# Reading a Protein Interface: A Minibinder on the Spore Coat Protein CotE

The target is the outer spore coat protein CotE, from Bacteria, and the binder is a minibinder of 63 residues. The structures and the binding effects described here are all computational predictions; none has been measured.

Target sequence: MADITGKLEHDAAAPLTNSFREIITKAVCGTGKNYFKYTEVLAIPVGRTPSSILGSSVTRLKLTEPLITETAGDGTKNVRVSGTFDINVWYAYNDDQATDVAKETVKFTEVIPISNVSENILGQVDARAVLIKSPQCHKTVITVNNQIQADIELGIYAEIVGETKVFVQVYSETEDE

Starting binder sequence: MSSPAPTVRMGGLEGIPKSKLERLARQFDALIERFIRDHPDDEETALAFAMEFDGAIEAARRR

In silico complex, binder last:
Amino acid sequence: MADITGKLEHDAAAPLTNSFREIITKAVCGTGKNYFKYTEVLAIPVGRTPSSILGSSVTRLKLTEPLITETAGDGTKNVRVSGTFDINVWYAYNDDQATDVAKETVKFTEVIPISNVSENILGQVDARAVLIKSPQCHKTVITVNNQIQADIELGIYAEIVGETKVFVQVYSETEDE
Amino acid sequence: MSSPAPTVRMGGLEGIPKSKLERLARQFDALIERFIRDHPDDEETALAFAMEFDGAIEAARRR
């Protein structure tokens, strides 16, 4: 959430150009998004031959706080996002004689490059992120090796937020034109 | 972070013979109860799957 609480800063010694003021405001200083794909093989107990997929879901997506901002060796700013989610696959096995659920927790760490980074950032920035694509199991199959494979896609949007200097033009009444 | 809501995706039940579907339906309540017992934080997802599965079974019975 951006909060515009900046206070006007100015150089009182400025000459006839007192029409310009420095302000400091909290603003989005850069943004990025990325999409991530995962292929996971879910464990099933020994002695079971999966025979049908009944359904699947992704649950319990959690991002690890705080998100980390980084400056790469080439000067690029990134947001590192870590978290977990659960994959659930309900299946039948042994020629559909019995049913169970395969459940796997996926731990991830991903990097989102940040674009349009403001040049006038004062101090440290905070990172924040939201999902832009619901995590979903878009493909779930029984493999030739009698395993269950799930394909998941995840989309994340990230921002860096910080205080920035902005020069604004201020008009006085003596220059009211 | 709890948004957006989890997605439940149904399997392809259309190709399963009726006799196997009836066997699976008899086991399904036990499957859901066991899942909720073992993973209580995922109860809403399990109940959503149960509703979708019941619907699919009813549709298959009418075919």

## 1. Gln27Val

The first mutant carries a single change in helix 1 of the binder. In the parent, the best design so far, the side chain of Gln27 hydrogen-bonds to the backbone of target residues Gln97 and Thr99 and to the side chain of Thr99, while packing on Ala98.

The Gln27Val variant is predicted to be a much weaker binder than the parent, which is kept. Val27 makes no lasting contact with the target. Elsewhere, binder Lys20 loses its salt bridge with Asp95, and Gly11 its backbone pairing with Leu54. The likely reason is that valine's hydrocarbon side chain cannot replace glutamine's hydrogen bonds.

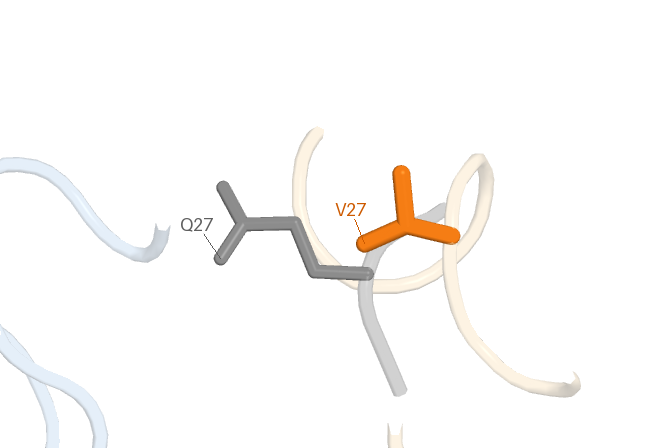
Gln27Val, with the old side chain gray and the new one orange, the old binder being laid onto the new pose; target residues are blue in these close-ups, but none is near enough to be drawn here. The close-ups each come from a single predicted structure, whose polar contacts are dashed; the description keeps to bonds found in a majority of the models.

## 2. Pro4Ile, Phe35Leu and Phe49Trp

This mutant combines three changes. Pro4, in the N-terminal loop, only grazes target Leu131 and Ser134. Phe35, in helix 1, packs on Asn88, Trp90 and Val101. Phe49, in helix 2, packs on Leu54, Gly55 and Trp90.

For the binder in complex with the target, the triple change is predicted to be strongly affinity-reducing, and the parent stands. The modelled complex is too uncertain for the new contacts to be read. Both phenylalanines sit against Trp90, so altering two aromatic contacts at once may be costly, but the three effects cannot be separated.

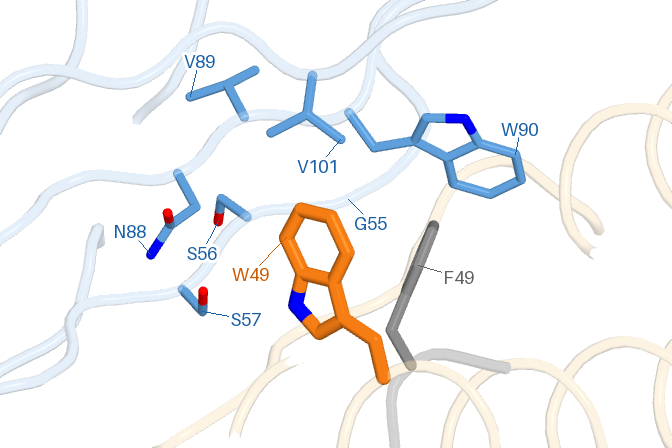
Phe49Trp, shown with target residues Gly55, Ser56, Ser57, Asn88, Val89, Trp90 and Val101.

## 3. Arg9Ser, Ile16Leu and Asp42Met

Three loop residues change together. Arg9 pairs through its backbone with target Ser56, and its side chain hydrogen-bonds to the backbone of His138 and packs on that residue. Ile16 lies lightly against Ser52 and Asp96. Asp42 forms a salt bridge with Lys103, hydrogen-bonds to Thr59 and packs on Thr59 and Arg60, although it also lies near the like-charged Asp86.

Judged against the parent, this combination is predicted to confer greatly diminished binding to the target, so it is not carried forward. Ser9 keeps the backbone pairing and reaches the backbone of Cys137, but no longer packs on His138. Leu16 has no stable contact, and Met42 packs on Asn88 alone. Uncharged methionine cannot form the salt bridge with Lys103, which may contribute, though the blame cannot be divided.

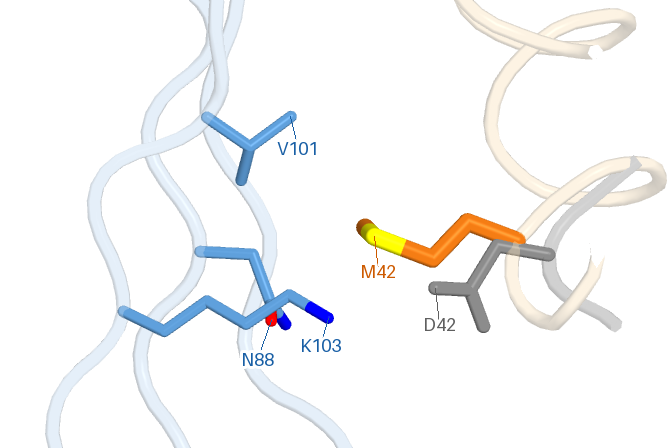
Asp42Met, with the old binder laid onto the new pose and target residues Asn88, Val101 and Lys103 drawn.

## 4. Phe35Gly

Here a single change removes the side chain of Phe35, the helix 1 residue that packs on target Asn88, Trp90 and Val101.

The Phe35Gly variant is predicted to be a much weaker binder than the parent, which remains in place. No reliable arrangement of the complex emerges, so contacts at Gly35 cannot be described. Glycine has no side chain to cover Trp90 and Val101, and that loss of nonpolar surface is the probable cause.

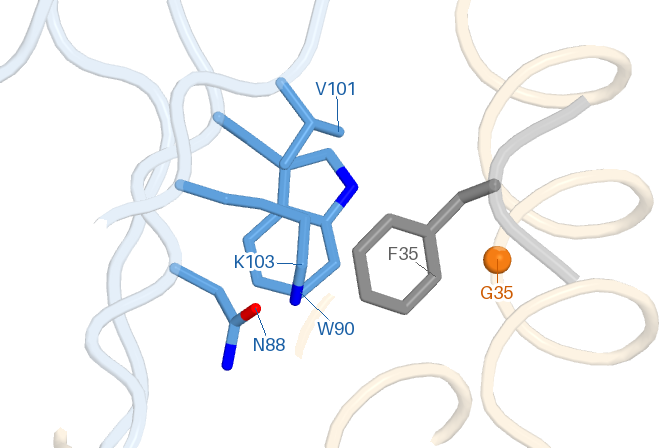
Phe35Gly, shown with target residues Asn88, Trp90, Val101 and Lys103.

## 5. Ser3His

Ser3 lies near the start of the binder, in a loop, and has no stable contact with the target. The change introduces a larger, aromatic side chain.

For the binder in complex with the target, Ser3His is predicted to be an affinity-neutral change, and the parent is retained. His3 does no more than brush Lys62. So slight a contact probably adds little, which fits the near-equal result.

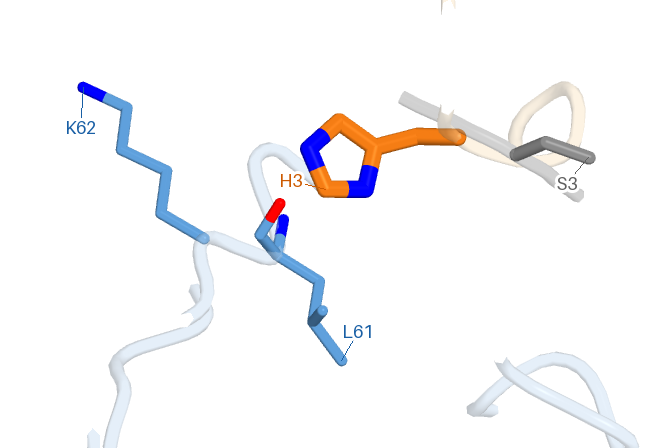
Ser3His, shown with target residues Leu61 and Lys62.

## 6. His39Lys

His39 occupies the loop between the two binder helices, where it packs on target Lys103. The change replaces its ring with a long, positively charged chain.

Judged against the parent, His39Lys is predicted to confer greatly diminished binding to the target, and it is set aside. The new complex is not modelled confidently enough to assign contacts to Lys39. A plausible reason is repulsion, since the change places a second positive charge near Lys103.

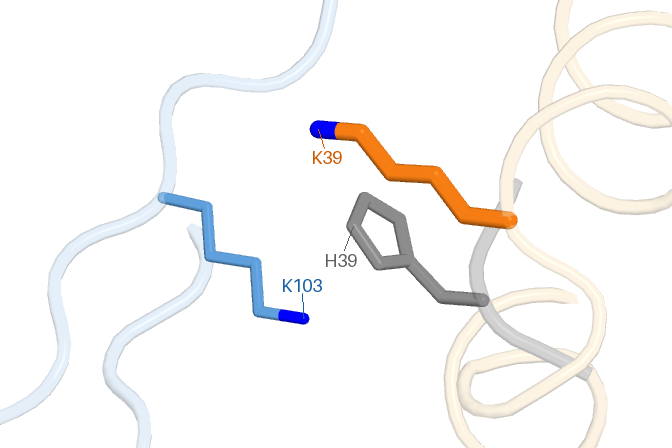
His39Lys, shown with target residue Lys103.

## 7. Met51Gln

Met51 is in helix 2 and makes no stable contact with the target. The change exchanges a mostly nonpolar side chain for a polar one.

The Met51Gln variant is predicted to be essentially no different from the parent in binding, and the parent is kept. Gln51 also stays clear of the target. With neither residue taking part in the interface, a near-neutral result is unsurprising.

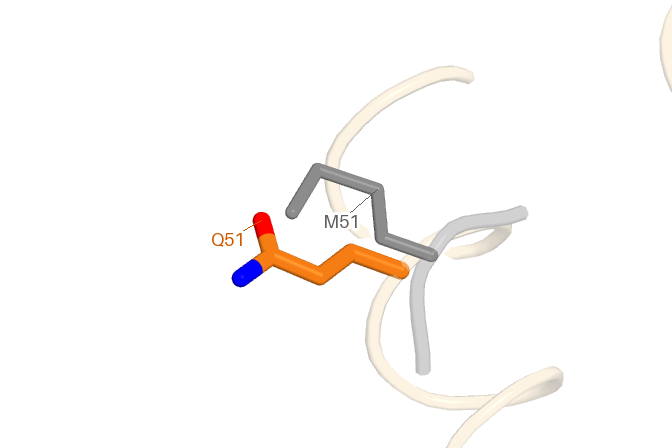
Met51Gln, where no target residue is near enough to be drawn.

## 8. Arg23Ile, Arg34Asp and Thr45Ser

Two changes fall in helix 1 and one in helix 2. The side chain of Arg23 hydrogen-bonds to the backbone of target Asp96. That of Arg34 hydrogen-bonds to the backbone of Thr99 and forms a salt bridge with Asp100. Thr45 packs on Thr59.

For the binder in complex with the target, the triple change is predicted to be affinity-enhancing. All three changes are carried forward into a new parent. Yet the new side chains touch less: Ile23 skims Gln97, Asp34 has no stable contact, and Ser45 lies lightly against Ser57 and Thr59. Gains appear in the N-terminal loop, where Pro4 packs on Leu61 and Thr7 pairs through its backbone with Val58 and hydrogen-bonds through its side chain to the backbone of Pro135. These contacts do not show which change helps.

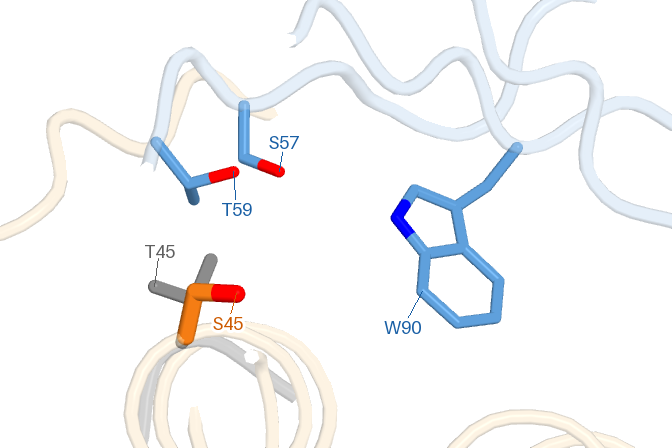
Thr45Ser, shown with target residues Ser57, Thr59 and Trp90.

## 9. Ile23Arg

This mutant restores arginine at position 23 of helix 1 while leaving the rest of the new parent intact. Ile23 has only a slight contact with target Gln97.

Judged against the parent, Ile23Arg is predicted to confer diminished binding to the target, so isoleucine stays. Arg23 skims Asp95, Asp96 and Gln97 without forming a firm salt bridge. Ser45 gains a hydrogen bond to Ser57, but the side chain of Lys20 loses its hydrogen bond to the backbone of Asp95. Arg23 may crowd the similarly charged Lys20, though the contacts do not settle the matter.

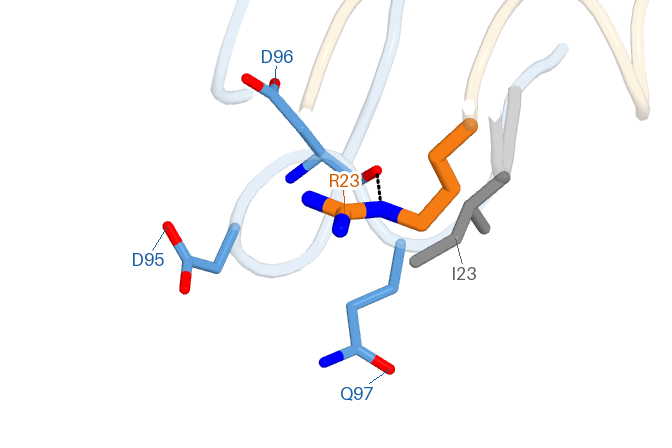
Ile23Arg, shown with target residues Asp95, Asp96 and Gln97.

## 10. Asp34Arg

Asp34, in helix 1, has no stable contact with the target. The change returns this position to the arginine of the starting design, in the presence of Ile23 and Ser45.

The Asp34Arg variant is predicted to be a stronger binder than the parent and takes its place, so Arg34 is carried forward. It forms a salt bridge with Asp100. Asp42 also gains a hydrogen bond to Asn88, while Ser45 gains one to Ser57 and packs on Thr59. The simplest explanation is charge: arginine attracts Asp100, whereas aspartate would repel it.

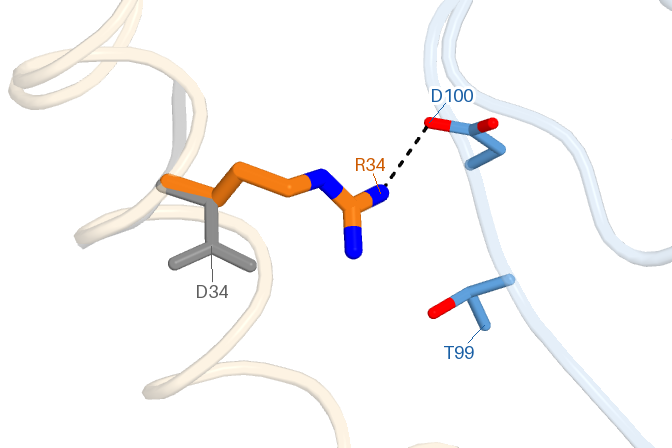
Asp34Arg, shown with target residues Thr99 and Asp100.

## 11. Leu24Asn, Leu31Met and Ser45Glu

Two helix 1 leucines and one helix 2 serine change together. Leu24 packs on target Ala92, Ala98 and Thr99; Leu31 packs on Trp90, Thr99 and Asp100. Ser45 packs on Thr59 and hydrogen-bonds to Ser57 and Asn88.

For the binder in complex with the target, this combination is predicted to be strongly affinity-reducing, and the parent remains. The model does not settle on a dependable pose, so the new contacts are unknown. Polar Asn24 may suit the nonpolar surface of Ala92 and Ala98 poorly, but its effect cannot be isolated from the others.

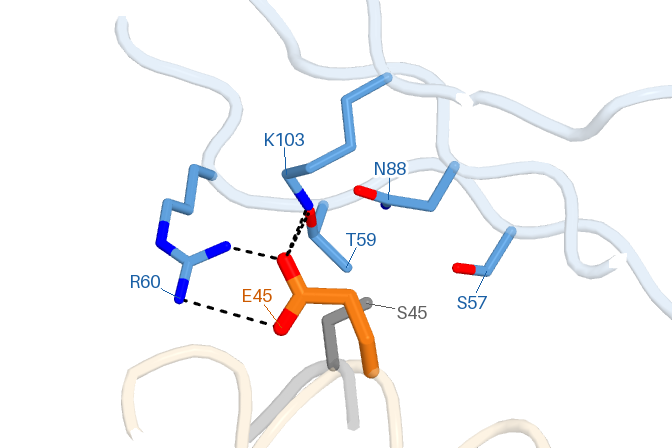
Ser45Glu, shown with target residues Ser57, Thr59, Arg60, Asn88 and Lys103.

## 12. Ile16His, Leu24Trp and Arg34Tyr

Ile16 sits in the loop before helix 1 and packs on target Ser52 and Asp96. In the helix, Leu24 packs on Ala92, Ala98 and Thr99, and Arg34 forms its salt bridge with Asp100.

Judged against the parent, the three changes together are predicted to confer greatly diminished binding to the target, and none is kept. His16 retains only light contact. Trp24 reaches Leu54, Trp90, Ala92, Asp96 and Thr99, with a side-chain hydrogen bond to the backbone of Asp96, while Tyr34 finds no stable partner. Asp42 loses its hydrogen bonds to Thr59 and Asn88. Uncharged Tyr34 cannot replace the salt bridge with Asp100, which may be part of the cost; the broad contacts of Trp24 evidently do not compensate.

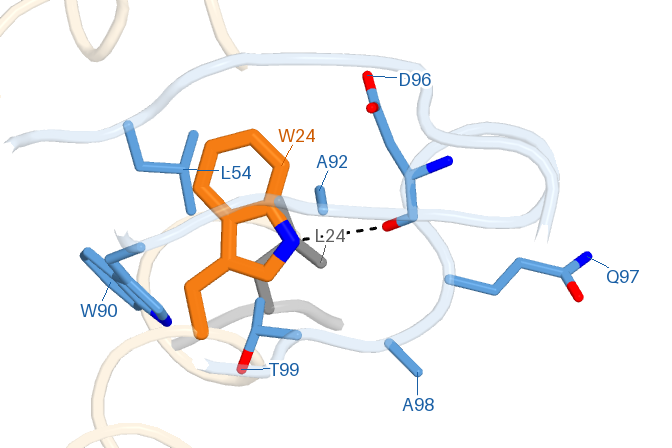
Leu24Trp, shown with target residues Leu54, Trp90, Ala92, Asp96, Gln97, Ala98 and Thr99.

## 13. Pro6Asn, Val8Ile and Asp41Leu

All three changes lie in loops. Pro6 packs on target Thr59, and Val8 lightly touches Ser56 and Ser57. Asp41 packs on Arg60, forms a salt bridge with it and also hydrogen-bonds to it through the binder backbone.

The triple variant is predicted to be a much weaker binder than the parent, which is retained. Its modelled placement is too doubtful to reveal new contacts. Leucine cannot offer Arg60 a negative charge, a likely drawback, but the shares of the other two changes remain unknown.

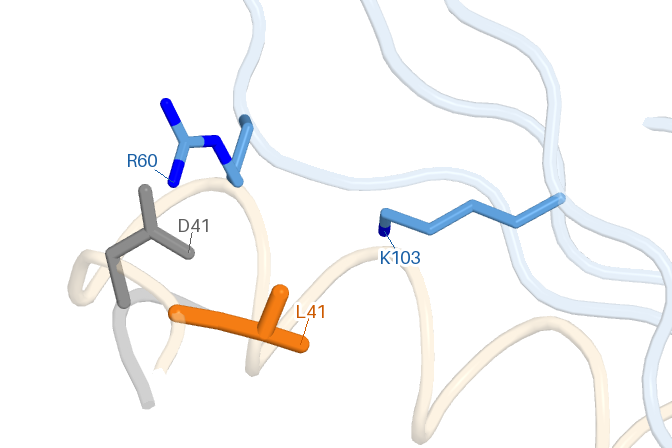
Asp41Leu, with the mutant laid onto the earlier design's pose and target residues Arg60 and Lys103 drawn.

## 14. Thr7His

Thr7, in the N-terminal loop, pairs through its backbone with target Val58, and its side chain hydrogen-bonds to the backbone of Pro135. The change introduces a larger ring that can still form hydrogen bonds.

For the binder in complex with the target, Thr7His is predicted to be an approximately affinity-neutral change, and the parent is kept. His7 hydrogen-bonds to Gln136 and packs on it instead. Pro4 no longer packs on Leu61, nor Phe35 on Asn88. The new contacts with Gln136 may roughly offset those lost.

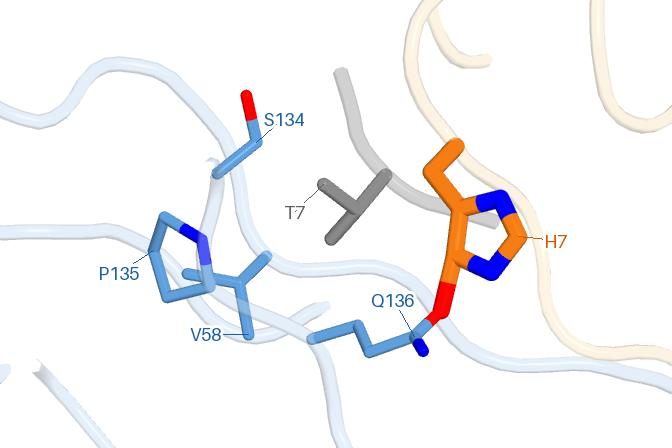
Thr7His, shown with target residues Val58, Ser134, Pro135 and Gln136.

## 15. Leu24Phe, Leu31Tyr and Asp42Pro

Leu24 packs on target Ala92, Ala98 and Thr99, and Leu31 on Trp90, Thr99 and Asp100. In the loop, Asp42 forms a salt bridge with Lys103, hydrogen-bonds to Thr59 and Asn88 and packs on Arg60, again near Asp86.

Judged against the parent, this combination is predicted to confer greatly diminished binding to the target, so all three original residues stay. No trustworthy pose is available from which to read new contacts. Proline has no charge with which to hold Lys103, a probable loss, but the larger side chains in the helix may matter too.

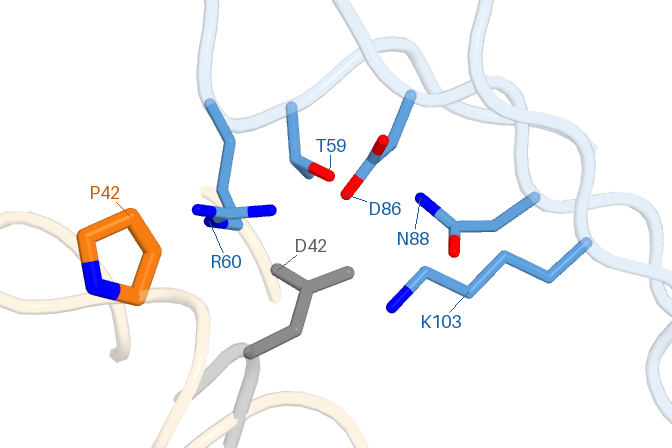
Asp42Pro, shown with target residues Thr59, Arg60, Asp86, Asn88 and Lys103.

## 16. Phe28Leu

Phe28 belongs to helix 1 but has no stable contact with the target. The change substitutes a smaller, still nonpolar side chain.

The Phe28Leu variant is predicted to be a stronger binder than the parent, and Leu28 is carried forward in the new parent. Leu28 makes no stable target contact either. Several loop contacts even disappear: Pro4 with Leu61, and Thr7 with both Val58 and Pro135. The interface therefore does not explain the gain; an effect within the binder itself is possible but not shown.

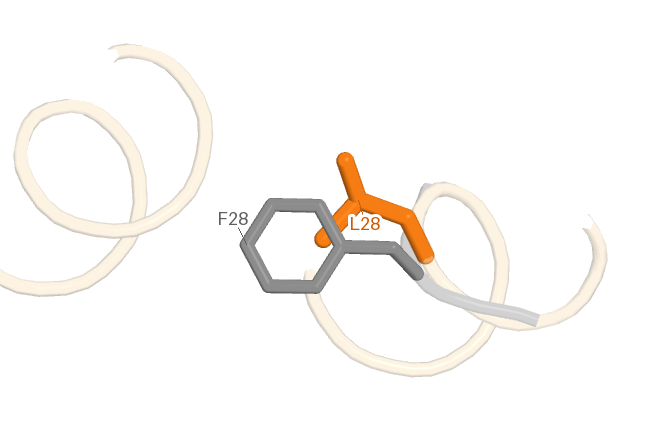
Phe28Leu, where no target residue is near enough to be drawn.

## 17. Phe35Leu

This mutant tests leucine at position 35 without other changes. In the current parent, Phe35 packs on target Trp90, Val101 and Lys103.

For the binder in complex with the target, Phe35Leu is predicted to be a strongly affinity-reducing change, and phenylalanine is retained. Leu35 still packs on Trp90 and Val101 but loses Lys103. His39 also stops packing on Lys103, Leu24 on Ala98, and Gln27 loses its hydrogen bond to the side chain of Thr99. Leucine is nonpolar but smaller and without an aromatic ring, which probably leaves this site less well filled.

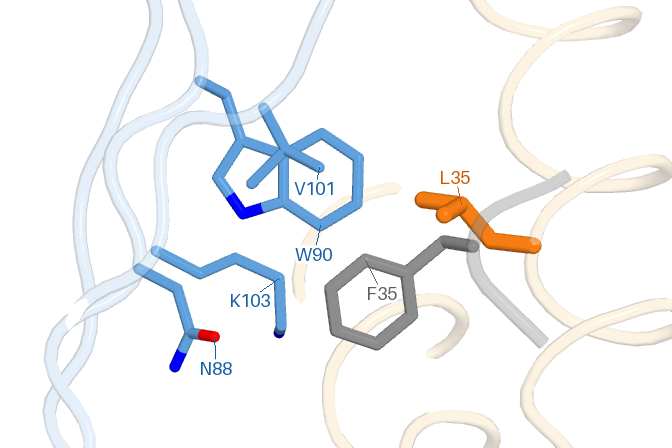
Phe35Leu, shown with target residues Asn88, Trp90, Val101 and Lys103.

## 18. Ile16Thr

Ile16, in the loop leading into helix 1, packs on target Ser52. The change makes this side chain smaller and more polar.

Judged against the parent, Ile16Thr is predicted to confer greatly diminished binding to the target, and isoleucine remains. Thr16 has no stable target contact. Pro4 gains packing on Ser134, but Lys20 loses its side-chain hydrogen bond to the backbone of Asp95, and Leu24 no longer packs on Ala92 or Ala98. Threonine's smaller nonpolar surface is a likely reason for the loss.

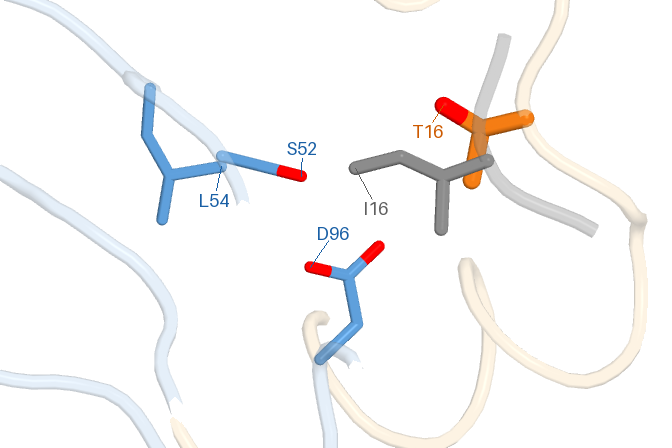
Ile16Thr, shown with target residues Ser52, Leu54 and Asp96.

## The best design and what the target favors

The best design is the one that gained Leu28. It differs from the start by Arg23Ile, Phe28Leu and Thr45Ser, and is predicted to bind far better, with a confidently modelled interface.

Final binder sequence: MSSPAPTVRMGGLEGIPKSKLEILARQLDALIERFIRDHPDDEESALAFAMEFDGAIEAARRR

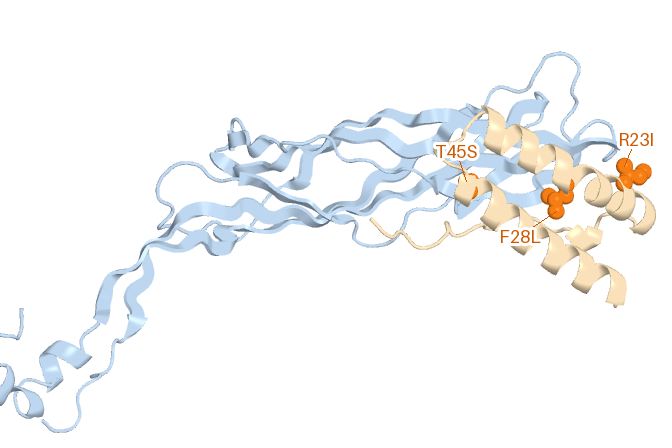
The whole final complex, with the target pale blue, the binder pale orange and the side chains that differ from the start shown as orange spheres.

The predictions favor a nonpolar core around target Trp90. Phenylalanine at binder position 35 is the best supported element: glycine and leucine each fail there as single changes. Ile16 also deserves preservation, since threonine alone is costly. Leu24, Leu31 and Phe49 supply further nonpolar contacts, but their replacements were tried only in combinations, so their individual importance is less certain.

Beside this core, Gln27 suits the stretch from Gln97 to Thr99 because its side chain can hydrogen-bond there; valine cannot. Charge needs equal care. Arginine at position 34 is favored over aspartate opposite Asp100, and Lys20 complements Asp95. More positive charge is not always better, however: isoleucine outperforms arginine at position 23 in the background tested. Near Arg60 and Lys103, the acidic residues Asp41 and Asp42 look well matched, although their losses were never tested alone. At position 39, histidine is favored over lysine, which adds positive charge beside Lys103.

Positions 3, 7 and 51 tolerate the single changes tried. Phe28Leu helps without touching the target, and Thr45Ser arrives in a favorable combination, so its own contribution is unknown. For this target, the predictions favor keeping the nonpolar core, matching hydrogen bonds and charges around it, and avoiding polar or undersized replacements at Ile16 and Phe35. They also warn against judging a design by its visible contacts alone.